The target was a universal stress protein from Streptomyces mirabilis, and the binder was a nanobody (VHH). The site in question was a patch made mostly of loops.

Target sequence: MRAGELPEDERVPVVDGSPPSTAPYLPVVLGLDPDASADDLIGYAFGTAAVRSAPLHVVHPWTLPAGTLRPWRHRFPGTTVREHRVDGDPGPRLLEASARAGLLVVGRRTGRGPGRAARSLIRHAGCPVAVVPHD

Starting nanobody: QVQLQESGGGLVQAGGSLRLSCAASGRTSSIRAMGWFRQAPGKEREFVAAIGWIVDYTNYADSVKGRFTISRDNAKNTVYLQMNSLKPEDTAVYYCAALALTGSGREKNYWGQGTQVTVSS

The two are predicted to dock like this:
């Protein structure tokens, strides 16, 4: 690595999976896991949905505190947001949603590769998958 | 293990009210959150409301906001759902849920047996 450069894999979302062939108006689907102190992940999903003028669907644990999304809804008031609260692994719901989605957004911890669930989504999803690093 | 027992379901006319209760027993010190889901015939189970057990927060499905209120009594290990302005589409089996830590430190959902709520038009 040259002096003054940082590894790009720590800071840049990676979009992978199915070939890009979807209309930009189709929903952006965000998957959150239970330890979702993941402002970078949520911000990426809201920002992408806003740029695409697409709705945002958020699949998250039923115990997610109500205030987690509130600042982002305020910051992006023109984005339609649907919440889908799940009582287990969000993977199956995310995979199902991907068939009619324009982008699936999931996280990975900075310094780690994508987990088993994210790798399964990349392999099987019906739309591109953005894997966003977060702390 | 956490065991959950619901009560308070029944038949009510549209516009009426019901209050559901759910008492937790067993390893109740491991509870982190409690809440309610519901399932109408032929539909998937859907979220209704949640309340934190340690961290103080509440969360509601959009379809029930302003009509339903979740509350808790930690001393009795009990969560309540006050359901006002009931509509026929609220008809469902209501399930109590708890999120609790296992002995290994993992989180697990526990479920009650359900209580029927029927709202007649």
């Amino acid at each position: 690595m040259r002096a003054g450069e940082l590894p790009e894999d720590e800071r840049v979302p990676v979009v992978d999976g199915s070939p890009p062939s979807t209309a930009p108006y189709l929903p952006v689907v965000l998957g959150l896991d239970p330890d979702a102190s993941a402002d970078d992940l949520i911000g990426y999903a809201f920002g992408t949905a806003a740029v695409r003028s697409a709705p945002l669907h958020v699949v998250h644990p039923w115990t997610l505190p109500a205030g987690t999304l509130r600042p982002w809804r305020h910051r992006f008031p023109g984005t339609t947001v649907r919440e889908h609260r799940v009582d287990g692994d969000p993977g199956p719901r995310l995979l199902e949603a991907s068939a009619r989605a324009g982008l699936l957004v999931v996280g990975r911890r900075t310094g780690r590769g994508p987990g088993r669930a994210a790798r399964s989504l990349i392999r099987h999803a019906g739309c591109p998958v953005a894997v966003v690093p977060h702390d | 293990q956490v065991q959950l027992q619901e009560s308070g379901g029944g038949l009510v006319q549209a516009g009426g009210s019901l209050r559901l209760s759910c008492a937790a027993s067993g390893r109740t010190s491991s509870i982190r959150a409690m809440g309610w889901f519901r399932q109408a015939p032929g539909k998937e189970r859907e979220f209704v409301a949640a309340i934190g057990w340690i961290v103080d927060y509440t969360n509601y499905a959009d379809s029930v906001k302003g009509r339903f209120t979740i509350s808790r009594d930690n001393a009795k290990n009990t969560v309540y759902l006050q359901m006002n302005s009931l509509k026929p589409e609220d008809t469902a089996v209501y399930y109590c849920a708890a999120l609790a830590l296992t002995g290994s430190g993992r989180e697990k959902n526990y479920w009650g047996q359900g209580t029927q709520v029927t709202v007649s038009s």

On the target, that patch comprised loop residues P34, D35, W62 through A66, D87 and R112, plus R85 on a strand. Numbering runs sequentially along each chain, not by an antibody scheme. All structures and binding outcomes here were predicted by a model, not measured.

Each step modified the baseline, meaning the best design so far. The first baseline was the starting nanobody, which could not be placed on the target with confidence.

### Step 1: position 99

Changing L to F at position 99, in CDR3, was predicted to diminish binding. The side chain stayed hydrophobic but became larger and aromatic. Neither version had a reliable pose, so contacts could not explain the loss.

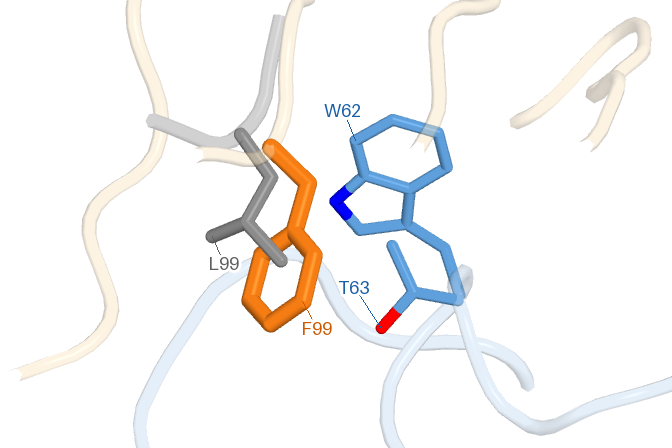
L to F at position 99 beside target W62 and T63, with the old side chain gray, the new one orange and target residues blue. In every panel, a dashed line is a polar contact in that particular model; some don't hold up in repeat predictions, and the text doesn't count them.

### Step 2: positions 35 and 109

G to L at position 35 (CDR1), together with N to D at position 109 (CDR3), underperformed in silico. One change added bulk and the other a negative charge. With placement still uncertain, neither could be singled out.

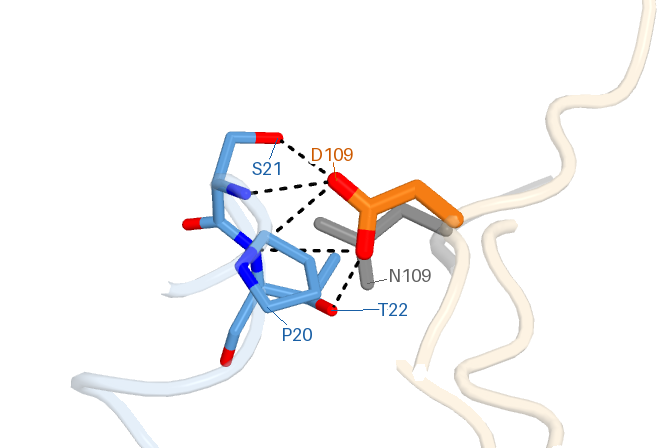
N to D at position 109 with target P20, S21 and T22, the old binder overlaid on the new pose.

### Step 3: positions 50 and 57

A variant with A to S at position 50 and Y to F at position 57 was inferior by the score. CDR2 gained a hydroxyl in one place and lost one in another, but there was no dependable interface to interpret.

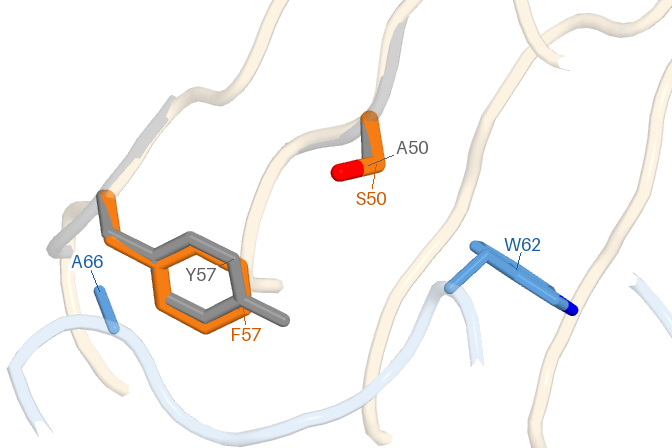
The changes at positions 50 and 57 with target W62 and A66, the old binder overlaid on the new pose.

### Step 4: position 59

N to Y at position 59, in CDR2, left predicted binding about the same. Trading a small amide for an aromatic ring did not settle the pose, and the change was not kept.

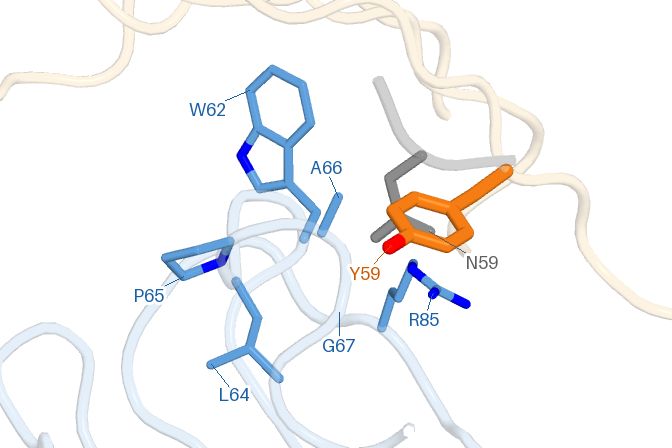
N to Y at position 59 with target W62, L64 through G67 and R85.

### Step 5: positions 50 and 99

With A to P at position 50 and L to I at position 99, the nanobody was predicted to bind more weakly. Proline restricts the backbone and isoleucine branches close to it, but no trustworthy contacts showed whether either mattered.

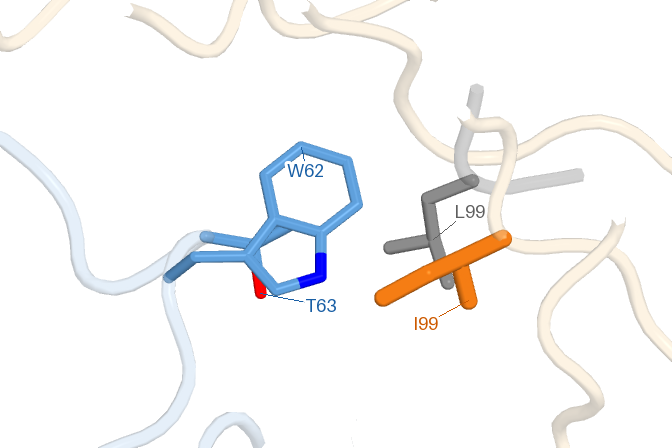
L to I at position 99 with target W62 and T63.

### Step 6: positions 57 and 109

Pairing Y to L at position 57 with N to E at position 109 underperformed in silico. This removed a ring from CDR2 and put an acid in CDR3. The binding mode remained unresolved, as did the cause.

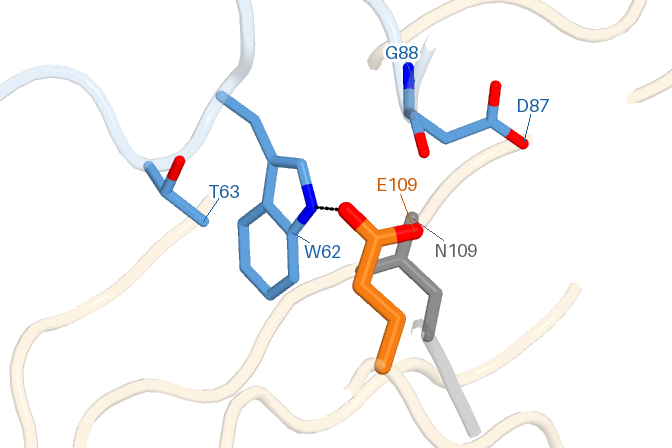
N to E at position 109 with target W62, T63, D87 and G88.

### Step 7: positions 58 and 98

T to Y at position 58 (CDR2) and A to L at position 98 (CDR3) were jointly inferior by the score. Both enlarged a side chain without yielding a credible pose. The starting nanobody remained the baseline.

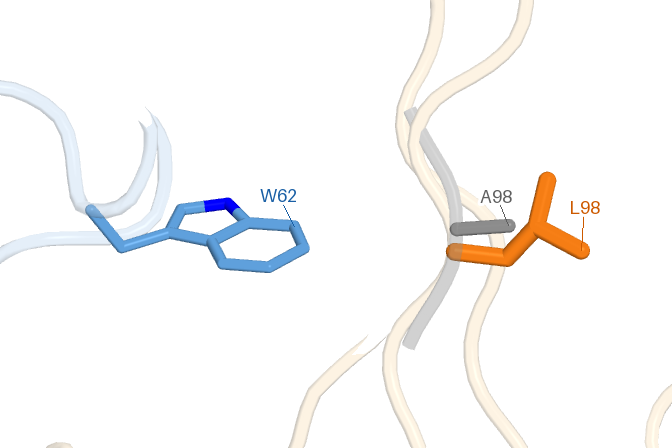
A to L at position 98 with target W62.

### Step 8: position 99

L to Q at position 99 was predicted to boost binding and became the baseline. The nanobody now had a defined pose, in which Q99 lay against target T63 and hydrogen bonded to it. Glutamine's amide can pair with a polar partner, which the side chains of leucine, phenylalanine and isoleucine cannot. That ability probably helped fix the nanobody's position.

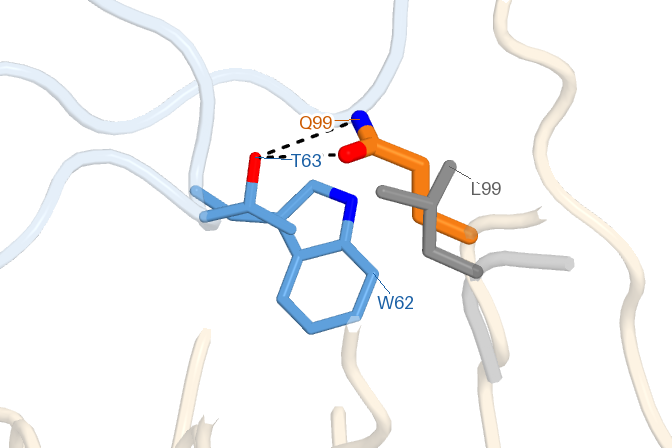
L to Q at position 99 with target W62 and T63.

### Step 9: position 57

Y to F at position 57 was about level by the score and was not kept. The nanobody's Y57 had rested on target P65 and hydrogen bonded to the backbone of T63. F57 lost the bond but retained the proline contact, suggesting that the ring mattered more than its hydroxyl.

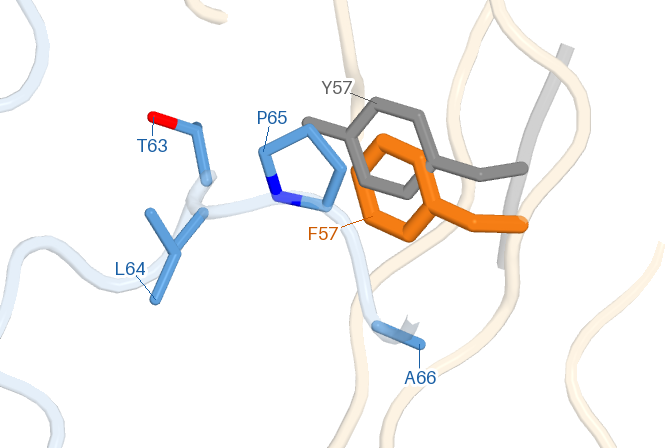
Y to F at position 57 with target T63 through A66.

### Step 10: position 35

G to F at position 35 was predicted to diminish binding sharply. The nanobody's G35 had only grazed target W62, and with F35 the pose became unreliable. Glycine probably left room for the tryptophan, so its light contact did not mean there was a cavity to fill.

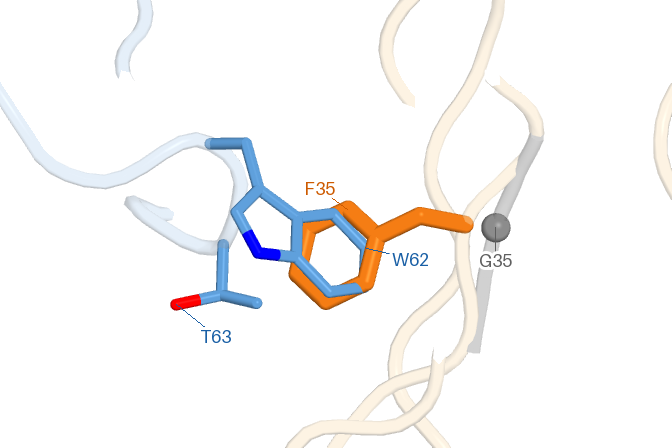
G to F at position 35 with target W62 and T63, the variant overlaid on the earlier pose.

### Step 11: positions 57 and 107

Y to F at position 57, combined with E to Y at position 107 in CDR3, outperformed the baseline in silico, and both were carried forward. F57 gave up the backbone hydrogen bond but sat against target T63 and P65. Where E107 had merely brushed target P34, Y107 packed against P34 and D35.

Elsewhere, the nanobody's N59 exchanged its hydrogen bond to target R85 for bonds to the backbone of W62 and A66, and its Q99 gained contact with target P34. A salt bridge between nanobody E44 and target R93 disappeared.

Since F57 alone had been neutral, the gain likely came from position 107 or from the combination. Removing an acid near target D35 while adding packing surface would make chemical sense.

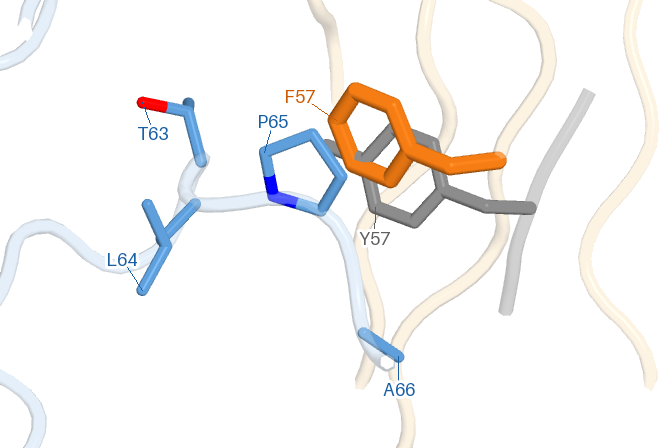
Y to F at position 57 with target T63, L64, P65 and A66.

### Step 12: positions 57 and 109

F to V at position 57 plus N to R at position 109 was far inferior by the score. In the baseline, F57 had covered target T63 and P65, while N109 hydrogen bonded to target W62 and the backbone of D87. The variant had no reliable pose. Valine may have been too short or arginine too long, but their effects were not separated.

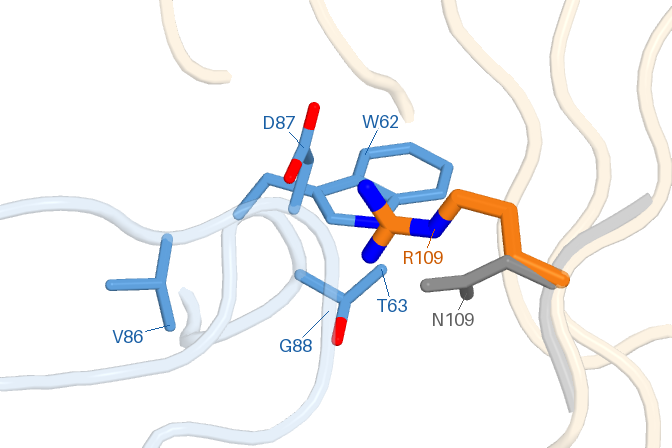
N to R at position 109 with target W62, T63 and D87, the variant overlaid on the earlier pose.

### Step 13: positions 35 and 57

With G to F at position 35 and F to S at position 57, the nanobody was predicted to bind much more weakly. It could no longer be placed confidently. Crowding at target W62 and lost packing at P65 were both plausible, although F35 had already been damaging alone, so this revealed little about serine.

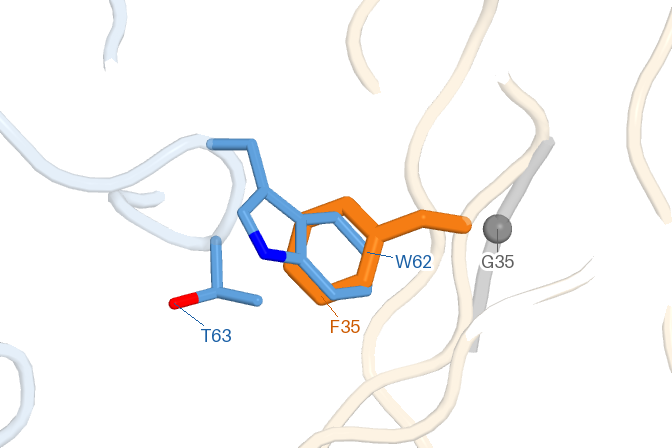
G to F at position 35 with target W62 and T63, the variant overlaid on the earlier pose.

### Step 14: position 57

On its own, F to S at position 57 underperformed badly in silico. Serine only skimmed target P65 and A66, where the ring had lain against T63 and P65. The nanobody's N59 also lost its bond to the target W62 backbone, and its Q99 lost contact with target P34.

An unfavorable pairing of nanobody R106 with target R116 went away, but evidently did not compensate. The ring seemed to support neighboring contacts as well as making its own.

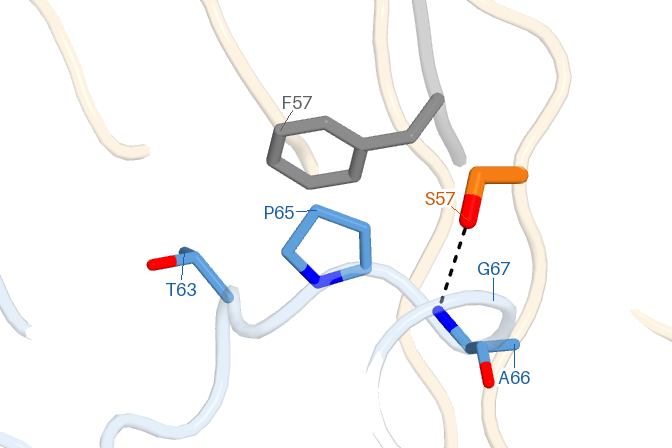
F to S at position 57 with target T63, P65, A66 and G67.

### Step 15: positions 33 and 58

A to E at position 33 (CDR1) with T to G at position 58 was predicted to diminish binding greatly. A33 had fitted against target T63, while T58 lay at the fringe of target A66. Afterward the pose was uncertain. A larger, charged residue at a close contact could explain that, as could a loosened CDR2 backbone.

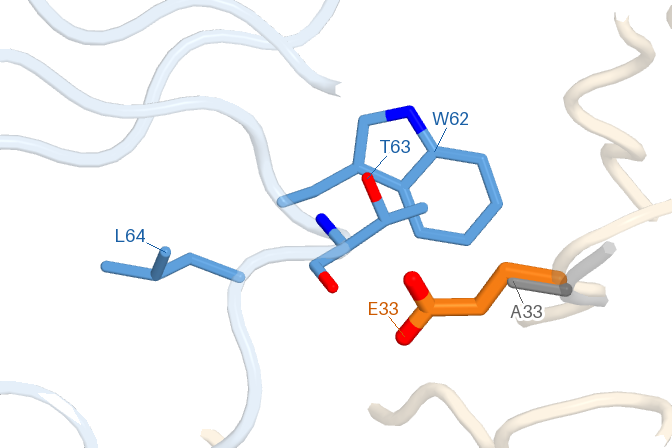
A to E at position 33 with target W62, T63 and L64, the variant overlaid on the earlier pose.

### Step 16: positions 99 and 109

Q to Y at position 99 and N to H at position 109 gave a design far inferior by the score. Q99 had touched target P34 and hydrogen bonded to T63, and N109 had bonded to target W62 and the D87 backbone. Replacing both amides with rings left no convincing pose, perhaps because the rings could not reproduce that geometry. Either change could have been responsible.

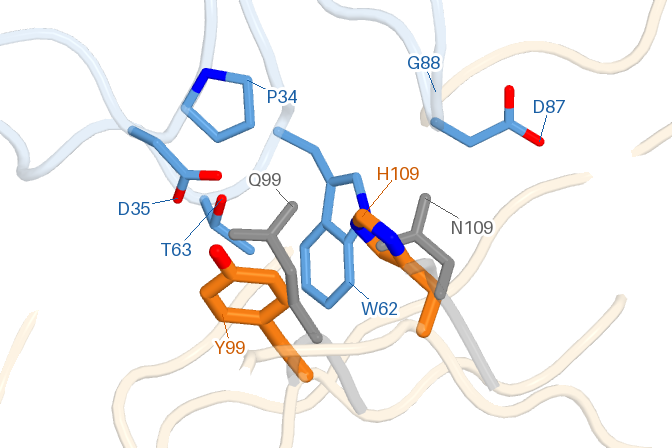
The changes at positions 99 and 109 with target P34, D35, W62, T63 and D87.

### Step 17: position 107

Y to V at position 107 made little difference to predicted binding, so tyrosine stayed. Valine still packed against target P34 and D35. The nanobody's Q99 lost contact with target P34, while its R106 no longer sat close to target R116. Position 107 apparently needed no ring, only some uncharged packing surface.

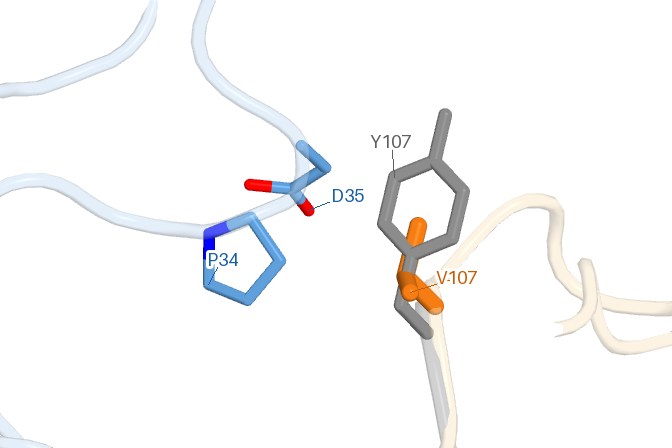
Y to V at position 107 with target P34 and D35.

### Step 18: positions 101 and 104

With L to R at position 101 and S to P at position 104, both in CDR3, the nanobody was predicted to bind more tightly, and both changes were kept. Contacts explained little: neither residue at 101 touched the target consistently, nor did S104, and P104 only brushed target R112. Proline may have stiffened the loop, or arginine may have suited an exposed position, but neither was tested alone.

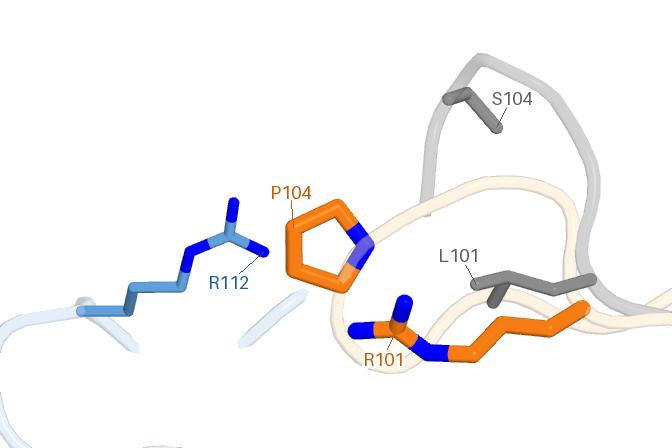
The changes at positions 101 and 104 with target R112, the old binder overlaid on the new pose.

### The resulting design and what the target favored

The best design came from step 18 and carried F57, Q99, R101, P104 and Y107. It was far superior to the start by the score, although its modelled interface was only moderately confident.

Final nanobody: QVQLQESGGGLVQAGGSLRLSCAASGRTSSIRAMGWFRQAPGKEREFVAAIGWIVDFTNYADSVKGRFTISRDNAKNTVYLQMNSLKPEDTAVYYCAAQARTGPGRYKNYWGQGTQVTVSS

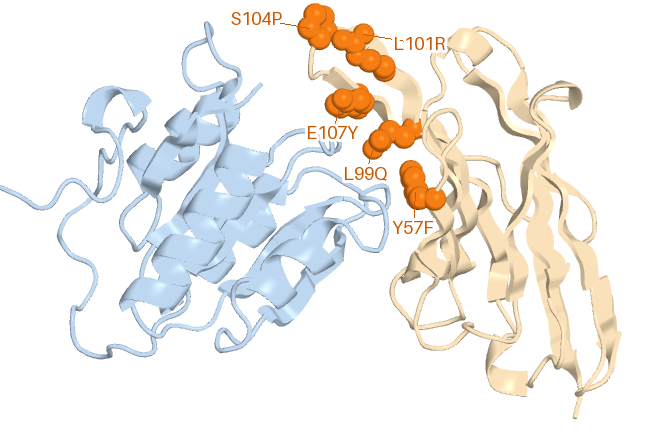
The whole final complex, with the target pale blue, the nanobody pale orange and side chains that differ from the start as orange spheres.

The interface centered on target W62, which was surrounded by the nanobody's F37, F47, A50, A97 and Q99. Framework residues also engaged target D87, with F37 and W111 packing against it and R45 forming a salt bridge. In CDR1, R32 hydrogen bonded to target T63 and the backbone of P34. The roles of R32 and the framework rested on the model alone, since they were never varied.

The predictions most clearly favored a binder with glutamine at 99 to hydrogen bond to target T63, and an aromatic ring at 57 to cover target P65. They also favored an uncharged packing residue at 107, either tyrosine or valine, beside target P34 and D35. Asparagines at 59 and 109 supplied hydrogen bonds to the target backbone, and R101 with P104 helped as a pair for unclear reasons.

The predictions argued against bulk at 35, where glycine appeared to leave room for target W62, and against a small side chain at 57. More tentatively, because the evidence came from paired changes, they favored keeping 33 small and uncharged and avoiding charged or bulky replacements at 109.